Scientist: The surface this antibody Fv covers takes in a helix and its basic C-terminal tail, flanked by other helices and loops. The target is a helix-turn-helix DNA binding domain protein from Omegavirus.

Target: MSLTDRLAARRQYATLSNNGCATCKWLATRSNQERADIDAWIDAGLSLTPLHEECVAEGLPVGLSAFTGHVRKCHKR

Starting antibody: VH: EVQLVQSGAEVKKPGESLRISCKGSGYTSPNDFIEWVRQMPGKGLEWMGDINPDNSITTYSPSFQGHVTISADKSISTAYLQWSSLKASDTAMYYCARDEVTIGRVLDYWGQGTLVTVSS VL: DIVMTQTPLSLPVTPGEPASISCKSSQSLLSSYSGRNQLTWYLQKPGQSPQLLIYWASNRASGVPDRFSGSGSGTDFTLKISRVEAEDVGVYYCQNTLSDPDTFGQGTKLEIK

In silico complex, binder last:
Amino acid sequence: MSLTDRLAARRQYATLSNNGCATCKWLATRSNQERADIDAWIDAGLSLTPLHEECVAEGLPVGLSAFTGHVRKCHKR
Amino acid sequence: EVQLVQSGAEVKKPGESLRISCKGSGYTSPNDFIEWVRQMPGKGLEWMGDINPDNSITTYSPSFQGHVTISADKSISTAYLQWSSLKASDTAMYYCARDEVTIGRVLDYWGQGTLVTVSS
Amino acid sequence: DIVMTQTPLSLPVTPGEPASISCKSSQSLLSSYSGRNQLTWYLQKPGQSPQLLIYWASNRASGVPDRFSGSGSGTDFTLKISRVEAEDVGVYYCQNTLSDPDTFGQGTKLEIK
Repeated sequence: MSLTDRLAARRQYATLSNNGCATCKWLATRSNQERADIDAWIDAGLSLTPLHEECVAEGLPVGLSAFTGHVRKCHKR
Repeated sequence: EVQLVQSGAEVKKPGESLRISCKGSGYTSPNDFIEWVRQMPGKGLEWMGDINPDNSITTYSPSFQGHVTISADKSISTAYLQWSSLKASDTAMYYCARDEVTIGRVLDYWGQGTLVTVSS
Repeated sequence: DIVMTQTPLSLPVTPGEPASISCKSSQSLLSSYSGRNQLTWYLQKPGQSPQLLIYWASNRASGVPDRFSGSGSGTDFTLKISRVEAEDVGVYYCQNTLSDPDTFGQGTKLEIK
């Protein structure tokens, strides 16, 4: 993989993190499996309140309003 | 099957309050946001805002912030759009629509619309 | 706000002929996270609520005939109807779904001439 390819990949990731979504930044620190489990919860249509509570227990630094905003704007988009 | 049924047409005078409703059925996902869209007579569509009906967290278009209130009562699968003081310029068709969470920001089911007429 | 500009605003067509509608955004609608273009098309038939046609610029919604297709990327998008039928009359809207507010284009009225 060329330097150009590696920088393009890092730019894409940094752009998501720099859009001010603290939930997006926190998700970037999670494993692939943890992100997939969170995605599956949301896609199953389950309530965001208990999901948010569990994510806070794992260090998510935002309240339910910002987390709901993340699902609204960022989830799989 | 998802259906959204809105309250009936309204004829009001300036300064009166109004709340219109959007009741969902076949609605199984608390993460499906309900969005409100205005269409003024002979004009295009305008996004007004949305709500997560499970936790009542709302987002408003800047054009409508402070002019309308969006709310929900999840116990009866109903979202609301409300004015405390109507103006003649509020005369329009108002649609609610479901924002399907697995795609996001895509309105796949629409209510039939509620015509609001505000005239002296 | 992202401005969505549709052309033409009025589109008279002969039944059986193709139709093409342009939608241009003032900013790119390409999500750097997903690689998807966050551009949605709706049709509002006379006297009806809008109905979803195309999402992510090119994905047909369930039940939409294959004569409808969407294309484009970034700031330039096109909706095409390969052979217009009488039931296709109405107003077509594009919408930005990348960032708030989720602005619509002004609409393109498709009519049978």

Colleague: All structures and outcomes here are computed rather than measured, with each replacement's effect inferred from how a structure prediction model rates the interface. Numbering runs sequentially along each chain, and residues without a chain label are the target's.

Scientist: What happens with heavy-chain N31Y and N55D?

Colleague: Heavy-chain Asn31 hydrogen-bonds to the Ile42 and Leu46 backbones, while heavy-chain Asn55 bonds to Thr68. The mutant is predicted to bind more weakly. The aspartate keeps its bond, but the tyrosine merely rests against Leu46 and Ser47, so the lost backbone bonds are the likelier cause.

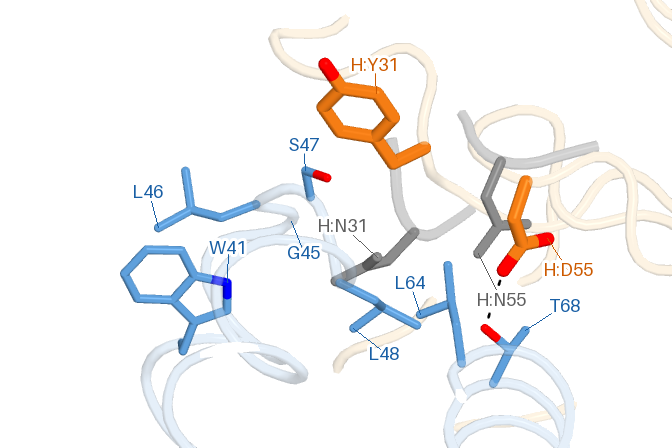
Heavy-chain N31Y and N55D near Leu46, Ser47 and Thr68, with old side chains gray, new ones orange and target residues blue. Dashes in these pictures mark polar contacts in a single prediction; the text counts only contacts that most of the models share.

Scientist: And heavy-chain N52H?

Colleague: The asparagine lies against Thr68. This replacement is predicted to be advantageous and is carried forward. Histidine reaches Leu48 as well as Thr68, suggesting that its ring fills the space between them better.

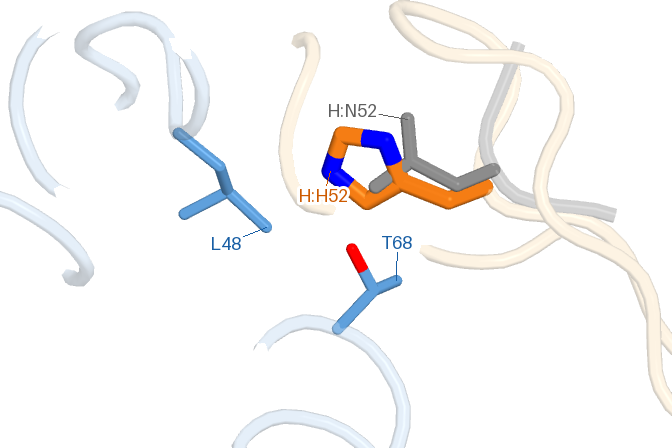
Heavy-chain N52H beside Leu48 and Thr68.

Scientist: What about heavy-chain D50I and T102I with light-chain R36G?

Colleague: The aspartate forms a salt bridge with Arg72, the threonine touches Asp43, and the arginine bonds to the Lys76 backbone. Predicted binding is far weaker than for the best design so far. Both isoleucines keep their neighbours, but the salt bridge disappears and glycine makes no steady contact. Lost polar pairing probably contributes, though no replacement is isolated.

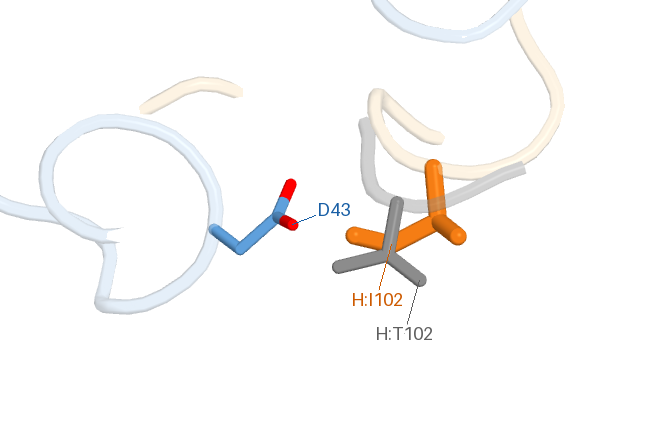
Heavy-chain T102I next to Asp43.

Scientist: How does heavy-chain T102R fare with light-chain S32E?

Colleague: The threonine sits against Asp43, and the serine grazes Thr15. The pair is predicted to be tolerated, without a gain, and is not kept. Arginine adds a hydrogen bond to the Asp43 backbone and glutamate brushes Asn19. Light-chain Ser34 loses its bond to Arg77, perhaps offsetting the addition.

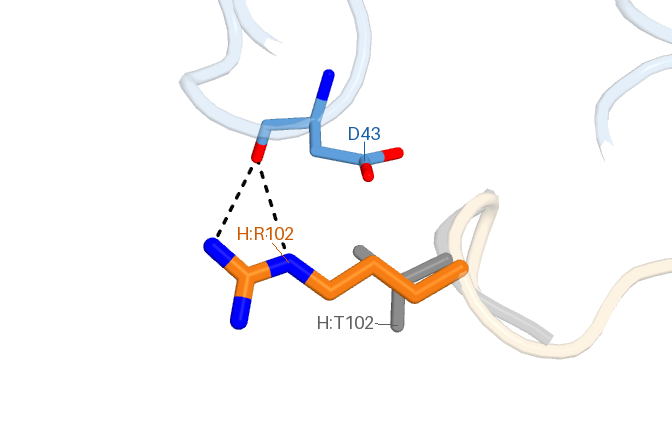
Heavy-chain T102R next to Asp43.

Scientist: And light-chain S34G with D100S?

Colleague: Light-chain Ser34 bonds to the Arg77 backbone, and light-chain Asp100 forms salt bridges with Arg72 and Lys73. Together the replacements are predicted to be damaging. Glycine still bonds to Arg77 through its backbone, but the new serine only skims Arg72. Removing an acid from this basic patch is the likely cost.

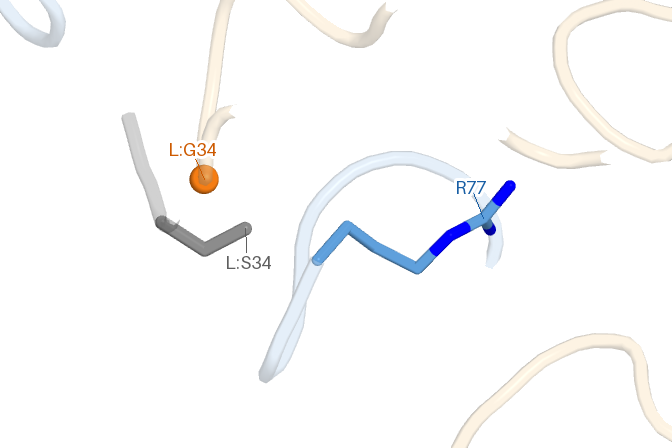
Light-chain S34G beside Arg77.

Scientist: What if heavy-chain T102R and light-chain S32E come with light-chain S34Q?

Colleague: The old residues meet Asp43, Thr15 (faintly) and Arg77, respectively. This mutant is predicted to bind more tightly, and all three replacements stay. Arginine remains on Asp43, glutamate bonds to the side chain and backbone of Ser17, and glutamine lies along Lys76 and Arg77. Since the other two were neutral together, glutamine makes the difference in this setting, possibly by covering more of the tail and repositioning its own loop.

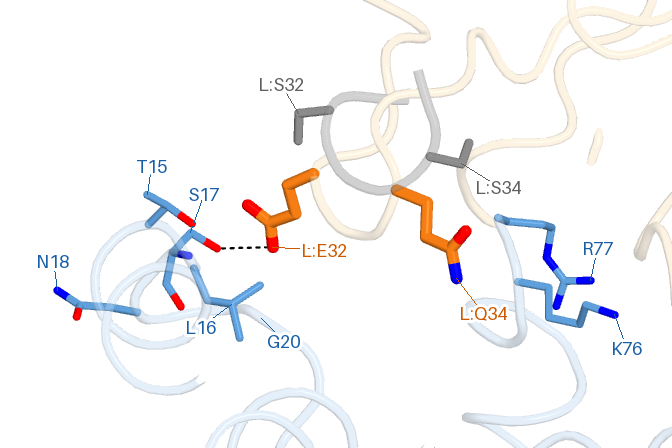
Light-chain S34Q and S32E with Leu16, Ser17, Lys76 and Arg77.

Scientist: What comes of heavy-chain F33M with light-chain S31Y and L98F?

Colleague: Heavy-chain Phe33 covers Thr68, Val71 and Arg72, the serine bonds to the Arg77 backbone, and the leucine grazes Lys73. Weaker binding is predicted. Methionine retains only Arg72, tyrosine touches Arg77 without the bond, and the new phenylalanine hardly reaches Arg77. Losing the ring's broad contact with the helix is one plausible cause.

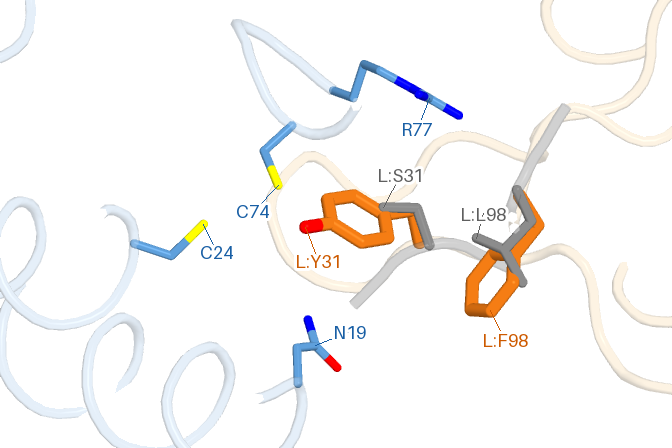
Light-chain S31Y and L98F near Asn19, Cys74 and Arg77.

Scientist: And heavy-chain N55D with light-chain Y33T?

Colleague: The asparagine bonds to Thr68, and the tyrosine rests on Cys24 and Cys74. The combination is predicted to be damaging. Aspartate preserves the Thr68 bond, whereas threonine only brushes Gln12, Thr15 and Arg77. It seems too short to replace the ring, although the aspartate, now present in two weaker designs, may contribute.

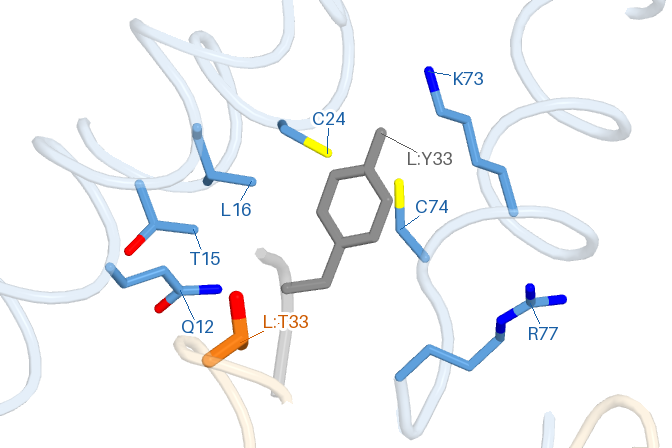
Light-chain Y33T among Gln12, Cys24, Cys74 and Arg77.

Scientist: How about heavy-chain N55L with light-chain L98F and S99G?

Colleague: The asparagine has its Thr68 bond, and both light-chain residues just reach Lys73. This mutant is predicted to bind more weakly. The new leucine contacts Leu48 and Leu64, while the light-chain contacts remain faint. Hydrophobic contact apparently fails to repay the lost hydrogen bond, though glycine could also loosen its loop.

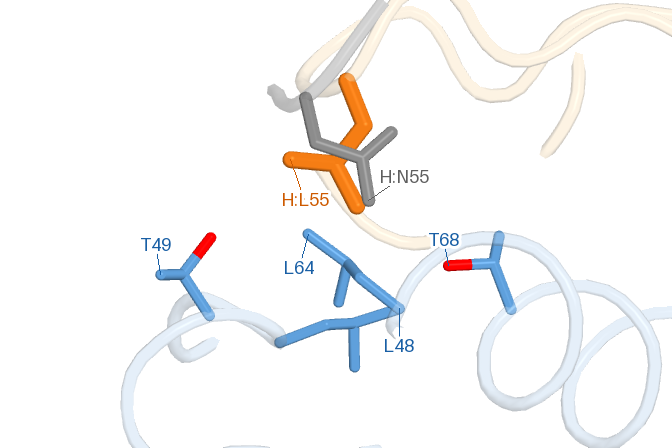
Heavy-chain N55L with Leu48, Leu64 and Thr68.

Scientist: What does light-chain D100N do alone?

Colleague: The aspartate pairs with Arg72 and Lys73. Replacing it is predicted to be damaging. Asparagine is similar in size but neutral, and holds no steady contact, which points to the charge as what matters.

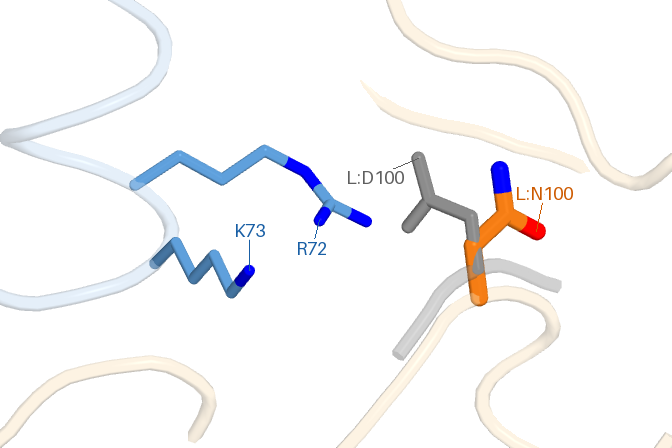
Light-chain D100N near Arg72 and Lys73.

Scientist: And heavy-chain T28I with P53L?

Colleague: Neither original residue consistently touches the target. The pair is predicted to be advantageous and joins the best design so far. The new residues make no steady contact either, so direct contacts don't explain the gain. Elsewhere, heavy-chain Ile57 gains Leu64 and light-chain Tyr33 gains Leu27, perhaps through a small change in how the loops sit.

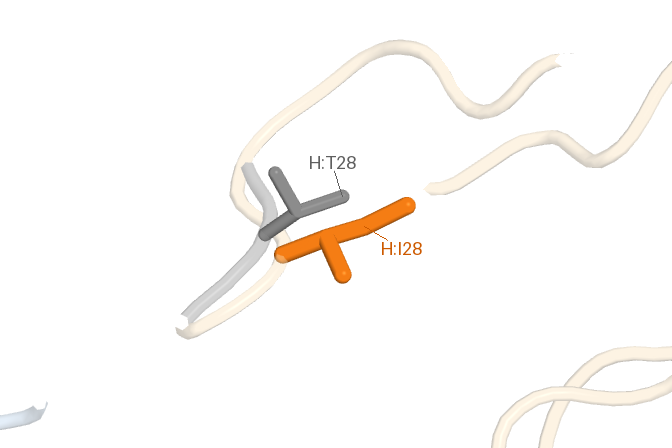
Heavy-chain T28I, with no target residue close enough to draw.

Scientist: What about light-chain S31T and G35R?

Colleague: The serine bonds to the Arg77 backbone, and the glycine grazes that residue. Predicted binding is essentially unchanged, so neither is kept. Threonine's hydroxyl can stand in for serine's and the bond survives, while the arginine scarcely engages the target.

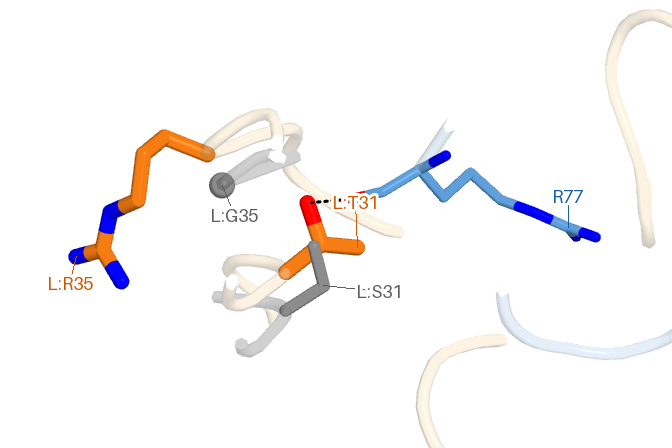
Light-chain S31T and G35R around Arg77.

Scientist: And heavy-chain F33G and G104Y with light-chain Y33F?

Colleague: Heavy-chain Phe33 spans Thr68, Val71 and Arg72, and heavy-chain Gly104 skims Arg77. Light-chain Tyr33 contacts Gln12, Cys24, Leu27 and Arg77. This set is predicted to be severely damaging. The antibody shifts: the new tyrosine lies on Val71, Arg72, His75 and Lys76, the glycine hardly reaches Arg72, and the new phenylalanine meets Ala28. Heavy-chain Asp50 swaps Arg72 for Lys73. Moving bulk between loops probably upsets the fit.

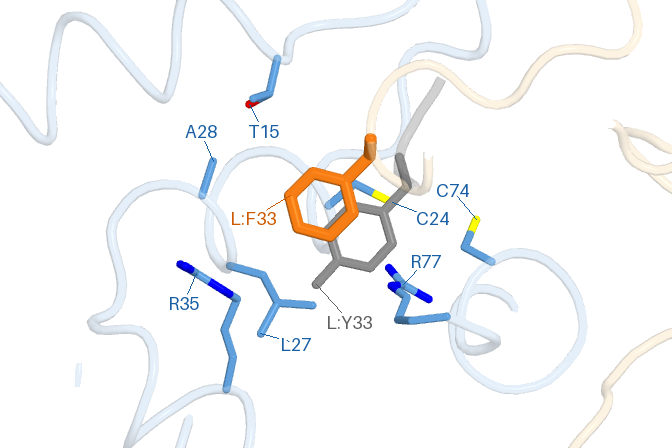
Light-chain Y33F near Cys24, Leu27, Ala28 and Arg77.

Scientist: How does heavy-chain T59V do with light-chain S31D and E32D?

Colleague: The old residues hydrogen-bond to Arg72, the Arg77 backbone and Ser17, respectively. The prediction is for weaker binding. Valine touches Arg72 but lacks a hydroxyl to bond with it, and light-chain Asp32 loses Ser17. Light-chain Asp31 gains a salt bridge with Arg77, apparently too little to compensate.

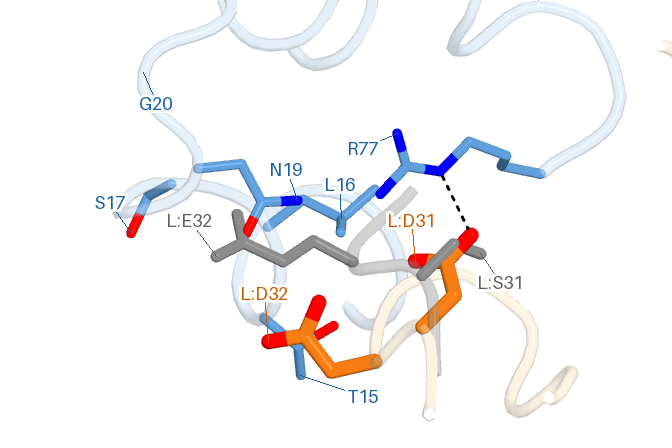
Light-chain E32D and S31D with Ser17, Asn19 and Arg77.

Scientist: And heavy-chain I103R with light-chain E32S?

Colleague: The isoleucine's backbone bonds to Arg77, and the glutamate bonds to Ser17. The pair is predicted to be tolerated, leaving the best design so far in place. Arginine keeps the backbone bond, which needs no particular side chain, and serine bonds to Asn19 instead. The Ser17 bonds therefore look replaceable.

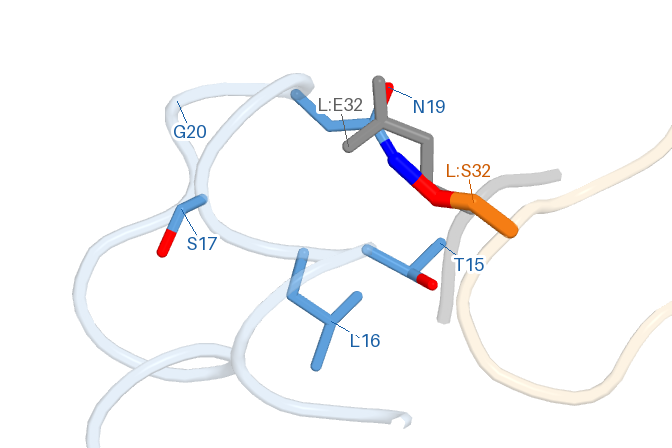
Light-chain E32S beside Ser17 and Asn19.

Scientist: What does heavy-chain D50G do alone?

Colleague: The aspartate forms a salt bridge with Arg72. Without it, the antibody is predicted to bind more weakly. Glycine makes no steady contact, and heavy-chain Thr59 also loses Arg72. Heavy-chain Glu35 and Trp47 engage that arginine instead, but seem poorer substitutes, so the acid's placement probably matters too.

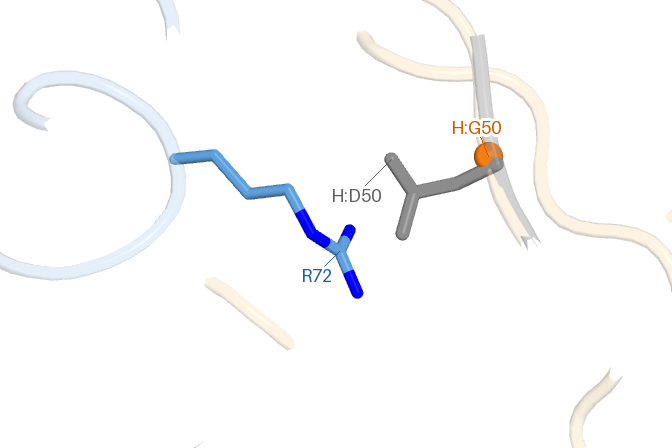
Heavy-chain D50G beside Arg72.

Scientist: And light-chain S31R?

Colleague: The serine bonds to the Arg77 backbone. The replacement is predicted to be neutral and is not adopted. Arginine bonds to Asn19 and the Lys73 backbone and touches Cys74 and Arg77, but its neighbours lose their bonds to Ser17 and Gln12. The gains and losses may cancel.

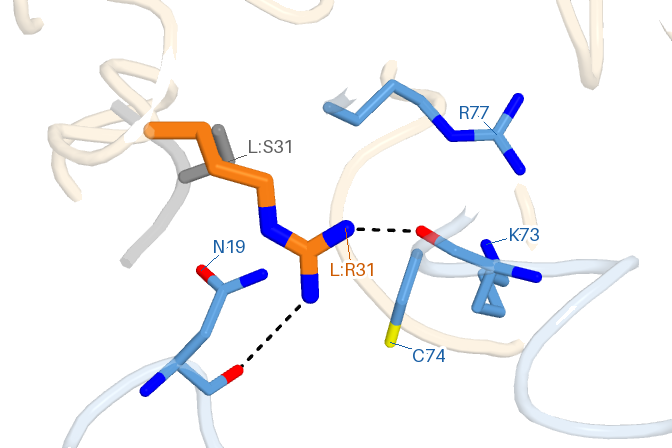
Light-chain S31R among Asn19, Lys73, Cys74 and Arg77.

Scientist: What about heavy-chain S29F and D54S?

Colleague: The serine lightly touches Gly45, and the aspartate grazes Ser47. This mutant is predicted to bind far more weakly. Phenylalanine only brushes Ala44 and Gly45, and the new serine has no steady contact. Such small contact changes don't explain so large a loss.

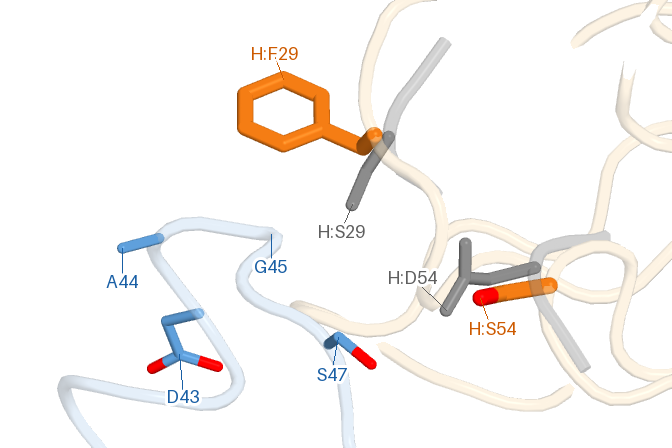
Heavy-chain S29F and D54S near Ala44, Gly45 and Ser47.

Scientist: Which design comes out best overall?

Colleague: The one with heavy-chain T28I, N52H, P53L and T102R and light-chain S32E and S34Q. It is predicted to bind far more tightly than the start, with a confidently modelled interface.

Final antibody: VH: EVQLVQSGAEVKKPGESLRISCKGSGYISPNDFIEWVRQMPGKGLEWMGDIHLDNSITTYSPSFQGHVTISADKSISTAYLQWSSLKASDTAMYYCARDEVRIGRVLDYWGQGTLVTVSS VL: DIVMTQTPLSLPVTPGEPASISCKSSQSLLSEYQGRNQLTWYLQKPGQSPQLLIYWASNRASGVPDRFSGSGSGTDFTLKISRVEAEDVGVYYCQNTLSDPDTFGQGTKLEIK

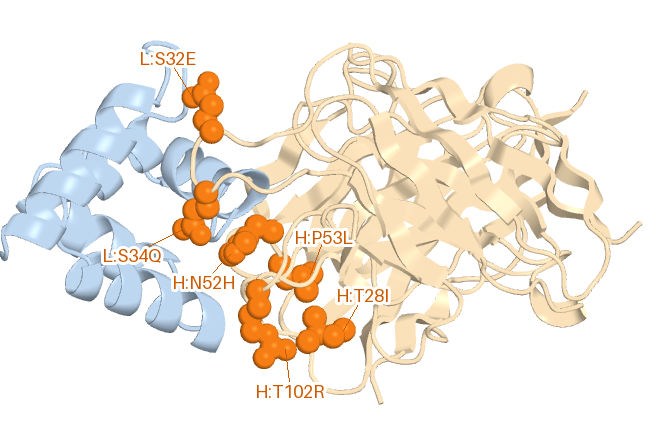
The whole final complex, target pale blue and binder pale orange, with side chains that differ from the start as orange spheres.

Scientist: So what does this target want from a binder?

Colleague: The predictions most clearly favor acids facing Arg72 and Lys73, namely heavy-chain Asp50 and light-chain Asp100. They also favor heavy-chain His52 between Leu48 and Thr68 and, alongside its companion replacements, light-chain Gln34 along the tail.

Combined replacements suggest, less certainly, keeping the rings of heavy-chain Phe33 and light-chain Tyr33, and the small hydrogen-bonding side chains of heavy-chain Asn31, Asn55 and Thr59. Heavy-chain Ile28 and Leu53 are favored as a pair, probably indirectly, while light-chain positions 31 and 32 accept several polar residues.

The predictions argue against neutralizing those acids, shrinking those rings, or trading hydrogen bonds for hydrophobic bulk. They also caution against treating lightly engaged sites, such as heavy-chain positions 29 and 54, as free to change.